The target is the fungal small ribosomal subunit protein uS17c, or possibly one domain of it.

Target sequence: MRQNFKGIVVSSGLMKKTVKVKVIRKILHPKVHKLITLHKNYLAHDEGSVCKNGDLVRIEACRPLSARKRFSVAEILQKAKISQDTIDQANDLTLNK

The binder is a nanobody, numbered sequentially along its chain rather than by an antibody scheme.

Starting sequence: QVQLVESGGGLVQAGDSLTLSCAASGRDFDFLTMGWFRQHPGKEREFVASILLDGRSTYYADSVKGRFTISRDDVKNMVYLQMNSLKPEDTAVYYCAATGLYTNRPGPDYYGYWGQGTQVTVSS

Structure prediction before any mutation:
Amino acid sequence: MRQNFKGIVVSSGLMKKTVKVKVIRKILHPKVHKLITLHKNYLAHDEGSVCKNGDLVRIEACRPLSARKRFSVAEILQKAKISQDTIDQANDLTLNK
Amino acid sequence: QVQLVESGGGLVQAGDSLTLSCAASGRDFDFLTMGWFRQHPGKEREFVASILLDGRSTYYADSVKGRFTISRDDVKNMVYLQMNSLKPEDTAVYYCAATGLYTNRPGPDYYGYWGQGTQVTVSS
Repeated sequence: MRQNFKGIVVSSGLMKKTVKVKVIRKILHPKVHKLITLHKNYLAHDEGSVCKNGDLVRIEACRPLSARKRFSVAEILQKAKISQDTIDQANDLTLNK
Repeated sequence: QVQLVESGGGLVQAGDSLTLSCAASGRDFDFLTMGWFRQHPGKEREFVASILLDGRSTYYADSVKGRFTISRDDVKNMVYLQMNSLKPEDTAVYYCAATGLYTNRPGPDYYGYWGQGTQVTVSS
């Protein structure tokens, strides 16, 4: 079974057929017994160029397509409920996280 | 589909504190940016506060900085707005809002899901 994660698309359109997906995971630290939230961005291949900022997606491990692109979008779980014009404005507003 | 229900509004006196709550149901709450907006009579909705889906990045309107605190509980799917040192100009209908966008932009158009609102009235 290939490794897969749920995440939110945080950028699209910067590279051909590529989206950046923020994955949030919560793990129990075995030593401290405390729930820890981990955040990591992955580059994922979007063959159809259909993902937009704000979409909830599942990404799945694939053969490396480049040095950093080792995942592909396997499924769009939910589309953002935001107009395309507003999504385009959000893509112009950079978050540093 | 996300459903948002606000609670905790009411009538208070200037200088009082009040905590608003927002219960969220539906989509994976962990992947939503949550915000509070308010609408004064005859005015458009204005941004109050937001907390990004990372659970740590918070943003506030200048008019409420230092007085209001937004927080979230991803286990209970709750968002809170702690409002301290309330002023008559804080009187408004307060709305809980959510978006799948990972953004700190304060515009209401960036938020796709809205609650029905809860009235907060601050008398002098």

The target's site spans strands carrying nonpolar I8, I24 and L56 among K6, K22 and K26, a loop around K81 and I82, and a helix bearing T86, Q89 and A90. All structures and effects on binding here are computed, not measured. Each variant edits the parent, meaning the best binder so far, and is compared with it.

Where F31N+D109V is made, predicted affinity slips. In the parent, CDR1's F31 lies against the target's K6, G7, I24 and L56, while CDR3's D109 only grazes target I82 and T86. The variant has no reliable pose. Trading a ring for a small amide plausibly uncovers a nonpolar patch, though the edits cannot be separated.

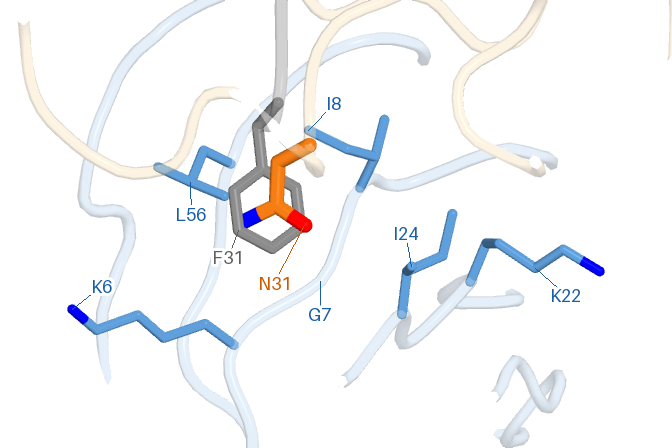
F31N beside target K6, I24 and L56, with the old side chain gray, the new one orange and target residues blue. Here and below, any dashes link polar atoms that lie close in one sampled model; the text goes by what most predictions agree on, which may be fewer bonds.

The L53Y variant is predicted to bind worse than the parent. CDR2's L53 rests on the target's I8 and I24, a natural match for leucine. With tyrosine the complex is too uncertain to show why it fares worse.

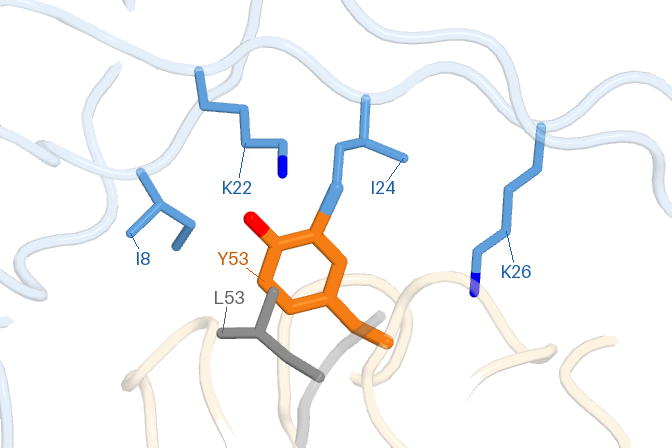
L53Y near target I8, K22, I24 and K26.

The computed annotation for Y102R+R105I+D109N is affinity-reducing. In CDR3, Y102 covers the target's V10 and K22, R105 meets target L93, and D109 is peripheral. No dependable pose emerges. Arginine beside K22 may be repelled, but that is an inference about one edit of three.

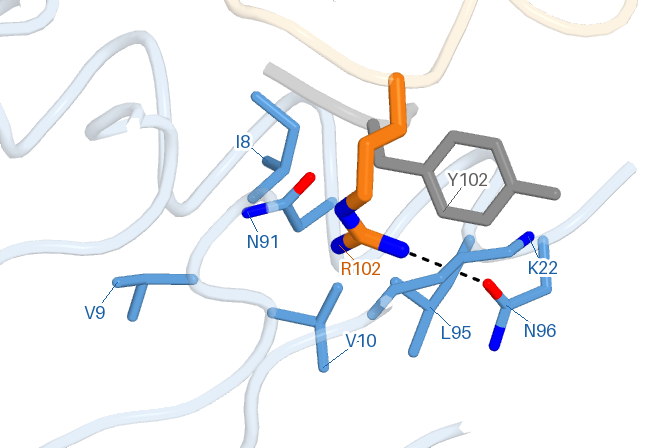
Y102R near target I8, V10 and K22.

The sequence containing D28Y is predicted to bind more tightly and becomes the parent. CDR1's D28 gives up a salt bridge with the target's K6, and the tyrosine lies across K6, L56, L77 and Q78. Burying that surface seems worth more than the charge pair. Elsewhere, binder F31 gains target I8, D54 gains T37, and Y113 hydrogen-bonds to the K79 backbone. Binder D30 loses its salt bridge to target K26, F31 loses G7, and Y102 loses V10.

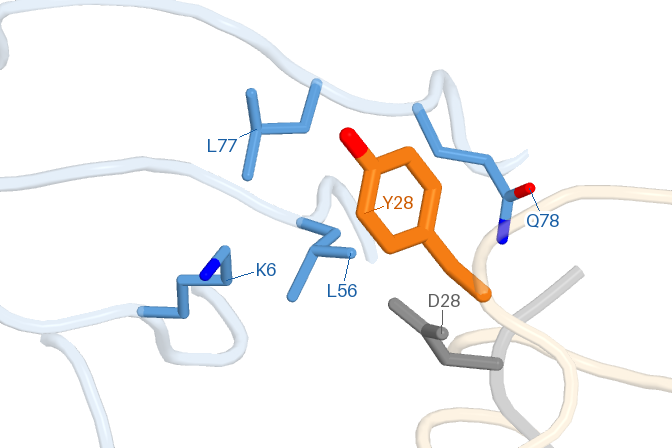
D28Y against target K6, L56, L77 and Q78.

Where L53Y is made on this new parent, modelled affinity falls. Leucine and tyrosine both touch the target's I24 and hydrogen-bond through the backbone to K26, so the contacts do not explain the drop.

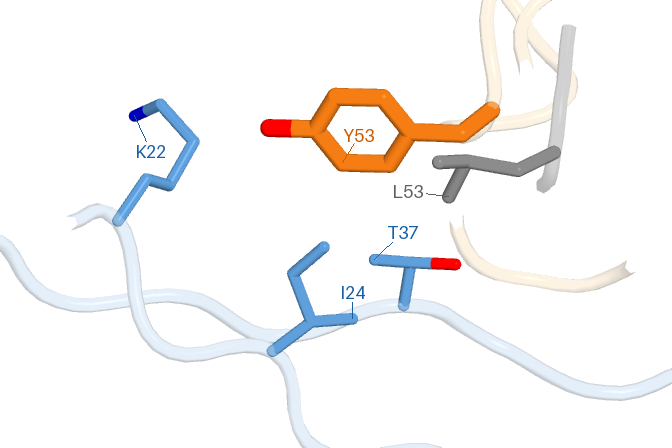
L53Y near target K22, I24 and T37.

The L53Y+R56D+Y110F variant is predicted to bind about as well as the parent, which stays. Y53 touches the target's I8 and I24 but lacks the backbone bond to K26. CDR2 position 56 remains marginal, brushing target T37 instead of L35. In CDR3, F110 keeps target T86 and exchanges A90 for Q89. Small gains and losses may cancel.

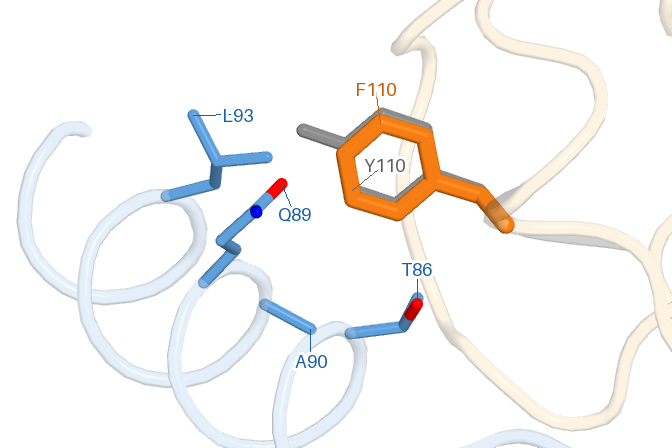
Y110F beside target T86, Q89, A90 and L93.

The computed annotation for N104E+R105W+Y113D is strongly affinity-reducing. Of these CDR3 residues, N104 has no stable partner, R105 touches the target's L93, and Y113 lies on K81 while bonding to the K79 backbone. The variant cannot be placed with confidence. Aspartate might suit the nearby lysines by charge, but it lacks a ring to lay along K81, one possible cause.

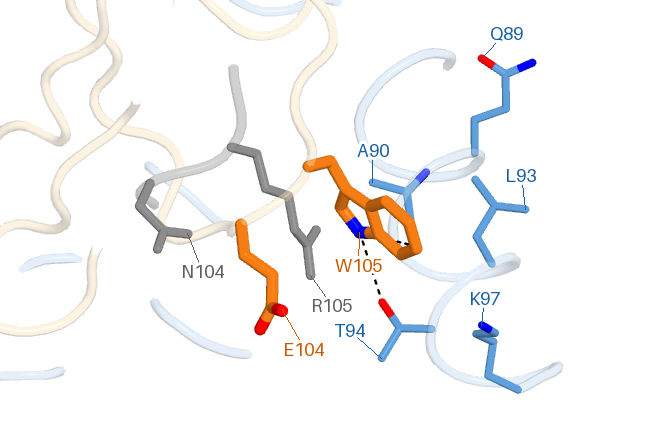
R105W and N104E near target Q89, L93, T94 and K97.

The sequence containing L53M+Y102L+Y113M is predicted to bind far more loosely. The edits alter the side chains that meet the target's I24, K22 and K81, respectively, and no trustworthy pose remains. All the replacements are nonpolar, which suggests that hydrophobicity alone is not enough.

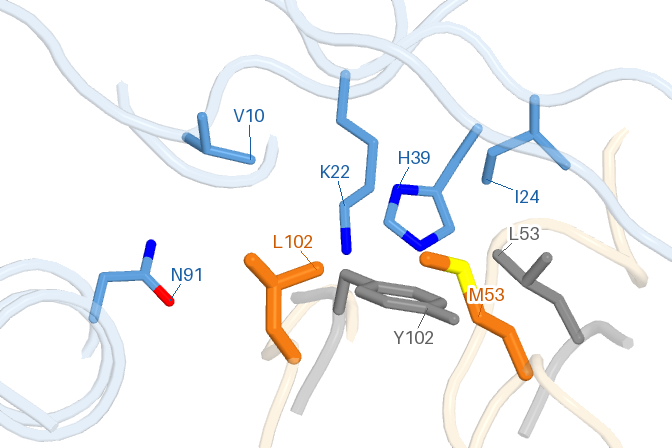
Y102L and L53M near target V10, K22, I24 and H39.

Where Y28N+R105Y is made, expected affinity slips. N28 keeps only the target's L56, losing K6, L77 and Q78, while Y105 retains target L93 and adds N96. The shrunken CDR1 footprint is the likelier cause, consistent with the isolated gain from D28Y.

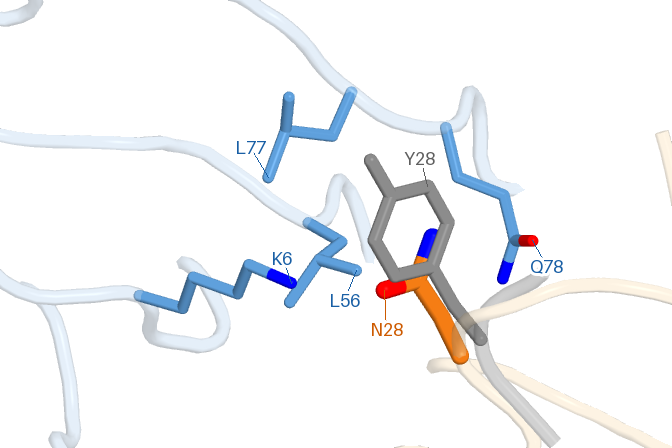
Y28N near target K6, L56, L77 and Q78.

The L101Y+Y110N variant is predicted to bind far worse than the parent. CDR3's L101 sits against the target's N53 and I82, and Y110 against T86 and A90 on the helix. No convincing pose is found. Tyrosine may crowd the first spot, or asparagine may cover too little of the second.

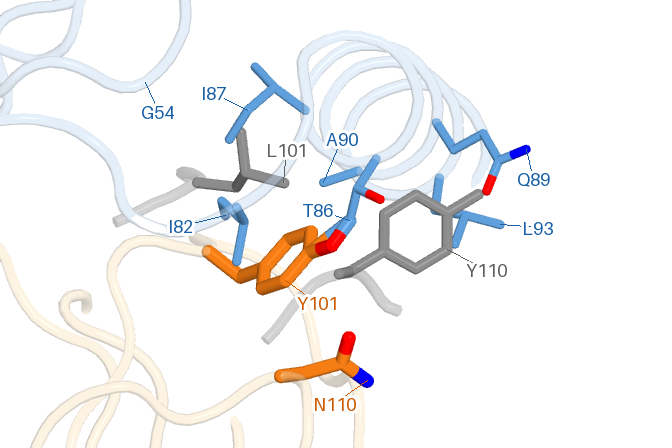
L101Y and Y110N near target G54, I82, T86 and A90.

The computed annotation for L53Y+Y102I+Y110F is affinity-enhancing, and this variant becomes the parent. Y53 now spreads over the target's K22, I24, T37 and H39, hydrogen-bonding to H39. I102 keeps target K22 and adds I8, a good partner for a branched nonpolar side chain. F110 covers target T86, Q89 and A90, and binder D30 again touches target K26. L53Y alone is unfavorable, and the earlier variant with R56D in place of Y102I is neutral. Isoleucine may therefore let the neighboring tyrosine settle, although no variant isolates it.

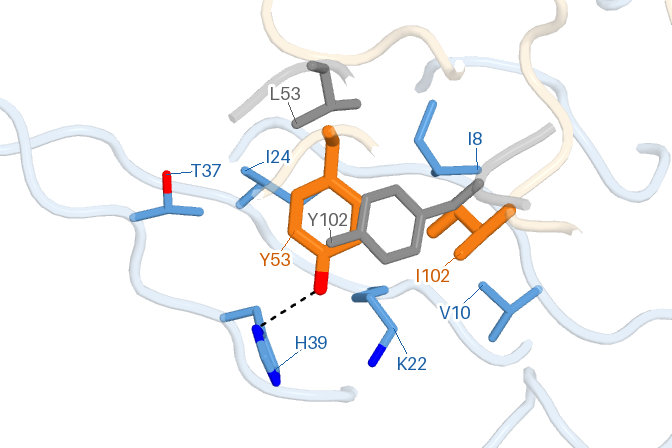
Y102I and L53Y among target I8, K22, I24, T37 and H39.

The sequence containing G100F+G112A is predicted to bind more tightly and takes over as parent. Both CDR3 glycines make only glancing contact, G100 with the target's I8 and G54, and G112 with A80, K81 and I82. F100 now rests on target I8, L56 and Q78, and A112 on K81 and I82. Filling these gaps with nonpolar atoms appears to outweigh the loss of binder Y113's bond to the target's K79 backbone. The credit belongs to the pair.

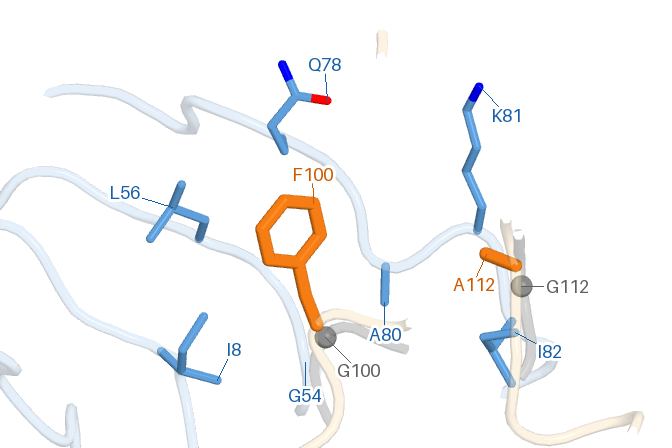
G100F and G112A beside target I8, L56, Q78, K81 and I82.

Where N104D is made, predicted affinity is essentially preserved, and the parent stays. Neither side chain holds a lasting contact with the target, so the added charge apparently has little to act on.

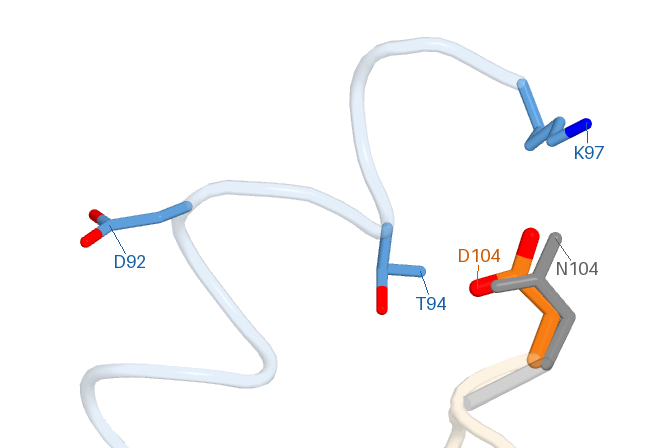
N104D near target D92, T94 and K97.

The Y53F+T103E variant is predicted to bind worse than the parent. F53 still covers the target's K22, I24 and T37 and keeps the backbone bond to K26, but without a hydroxyl it touches H39 with no hydrogen bond. CDR3's T103 has no steady partner, and E103 just brushes target T94. Binder I102 gains target V10, while F110 loses Q89. The missing hydroxyl is a plausible cause, though the glutamate may contribute.

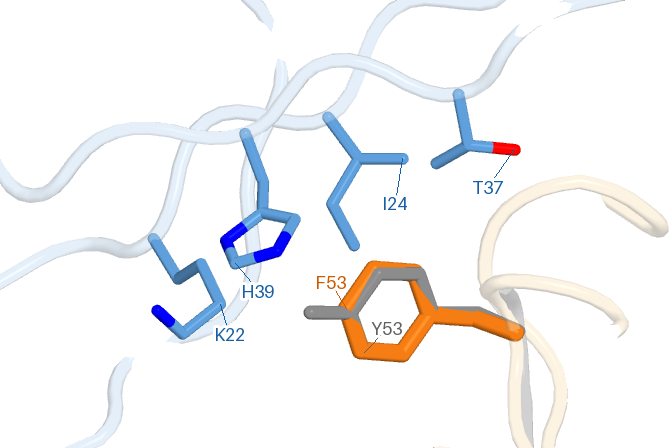
Y53F beside target K22, I24, T37 and H39.

The computed annotation for Y53L+Y111R+Y113T is strongly affinity-reducing. L53 retains only the target's I24, giving up K22, T37 and the bonds to K26 and H39. In CDR3, R111 loses a faint contact with target I82, and T113 no longer reaches K81. Binder F31 also leaves target I24, and F110 leaves Q89. The interface thins in several places, so no single edit can be blamed.

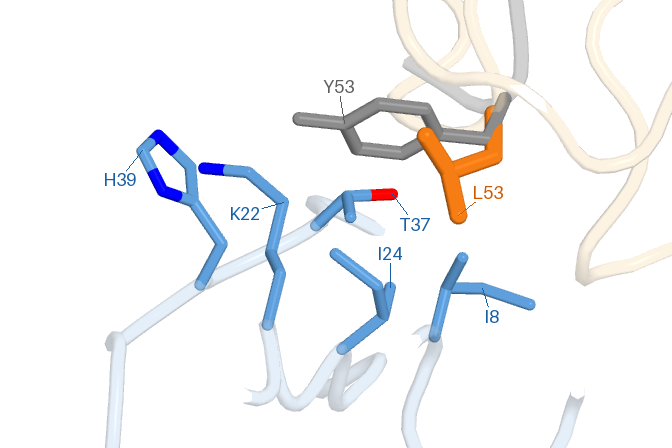
Y53L near target I8, K22, I24, T37 and H39.

The sequence containing D54Y+F100Y is predicted to bind far more loosely. CDR2's Y54 adds the target's I24 and K26 to its T37 contact, but binder Y53 loses K22 and its backbone bond to K26, and D30 loses K26 too. Y100 keeps target Q78 but leaves I8 and L56. The new ring at 54 may displace its neighbors, and a hydroxyl at 100 may fit poorly on that nonpolar patch.

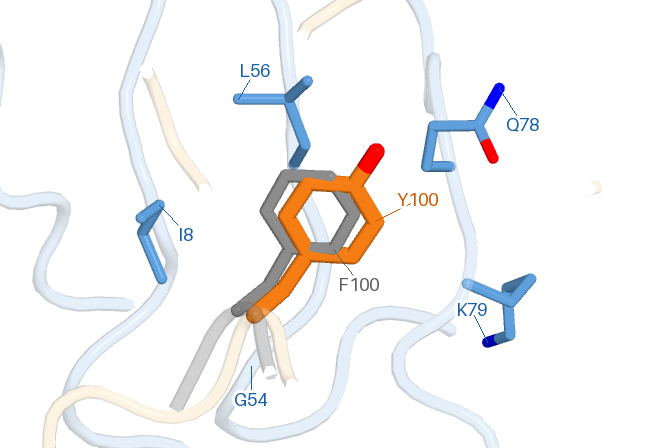
F100Y near target I8, L56 and Q78.

The best design overall carries D28Y+L53Y+G100F+Y102I+Y110F+G112A. It is predicted to bind far better than the start, with moderate confidence in the modelled interface.

Final sequence: QVQLVESGGGLVQAGDSLTLSCAASGRYFDFLTMGWFRQHPGKEREFVASILYDGRSTYYADSVKGRFTISRDDVKNMVYLQMNSLKPEDTAVYYCAATFLITNRPGPDFYAYWGQGTQVTVSS

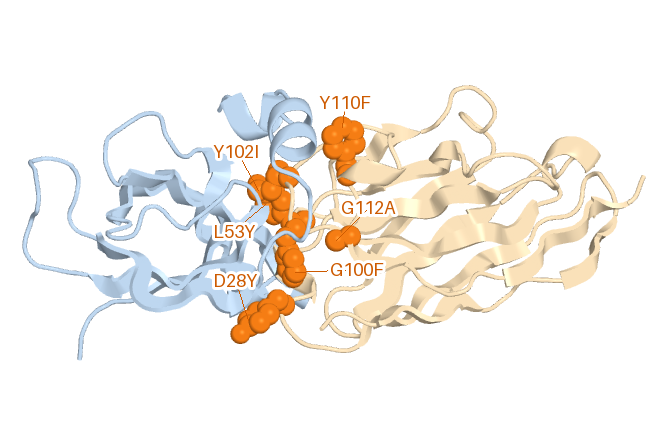
The final complex, with the target pale blue, the binder pale orange and side chains that differ from the start as orange spheres.

The predictions favor broad nonpolar coverage of the target's strands. Binder Y28, the best-isolated gain, spans target K6, L56, L77 and Q78, while F31 and F100 share I8 and L56, and I102 meets I8 and K22. Tyrosine at binder position 53, bonded to target H39, is favored only in combination with other edits. Along the target's loop and helix, the preferred design places L101 and a small A112 against I82, Y113 on K81, and F110 over T86, Q89 and A90. Framework D74 forms a salt bridge with target K26, although binder R72 brings a like charge close by. Position 104 tolerates either asparagine or aspartate.

The predictions disfavor aspartate or asparagine at binder position 28. With less certainty, because the edits come in groups, they also argue against small polar residues at 31, 110 and 113, arginine at 102, and tyrosine at 54, 100 or 101. Although this target is rich in lysine, the modelled gains come with side chains fitted closely to its surface rather than with added charge.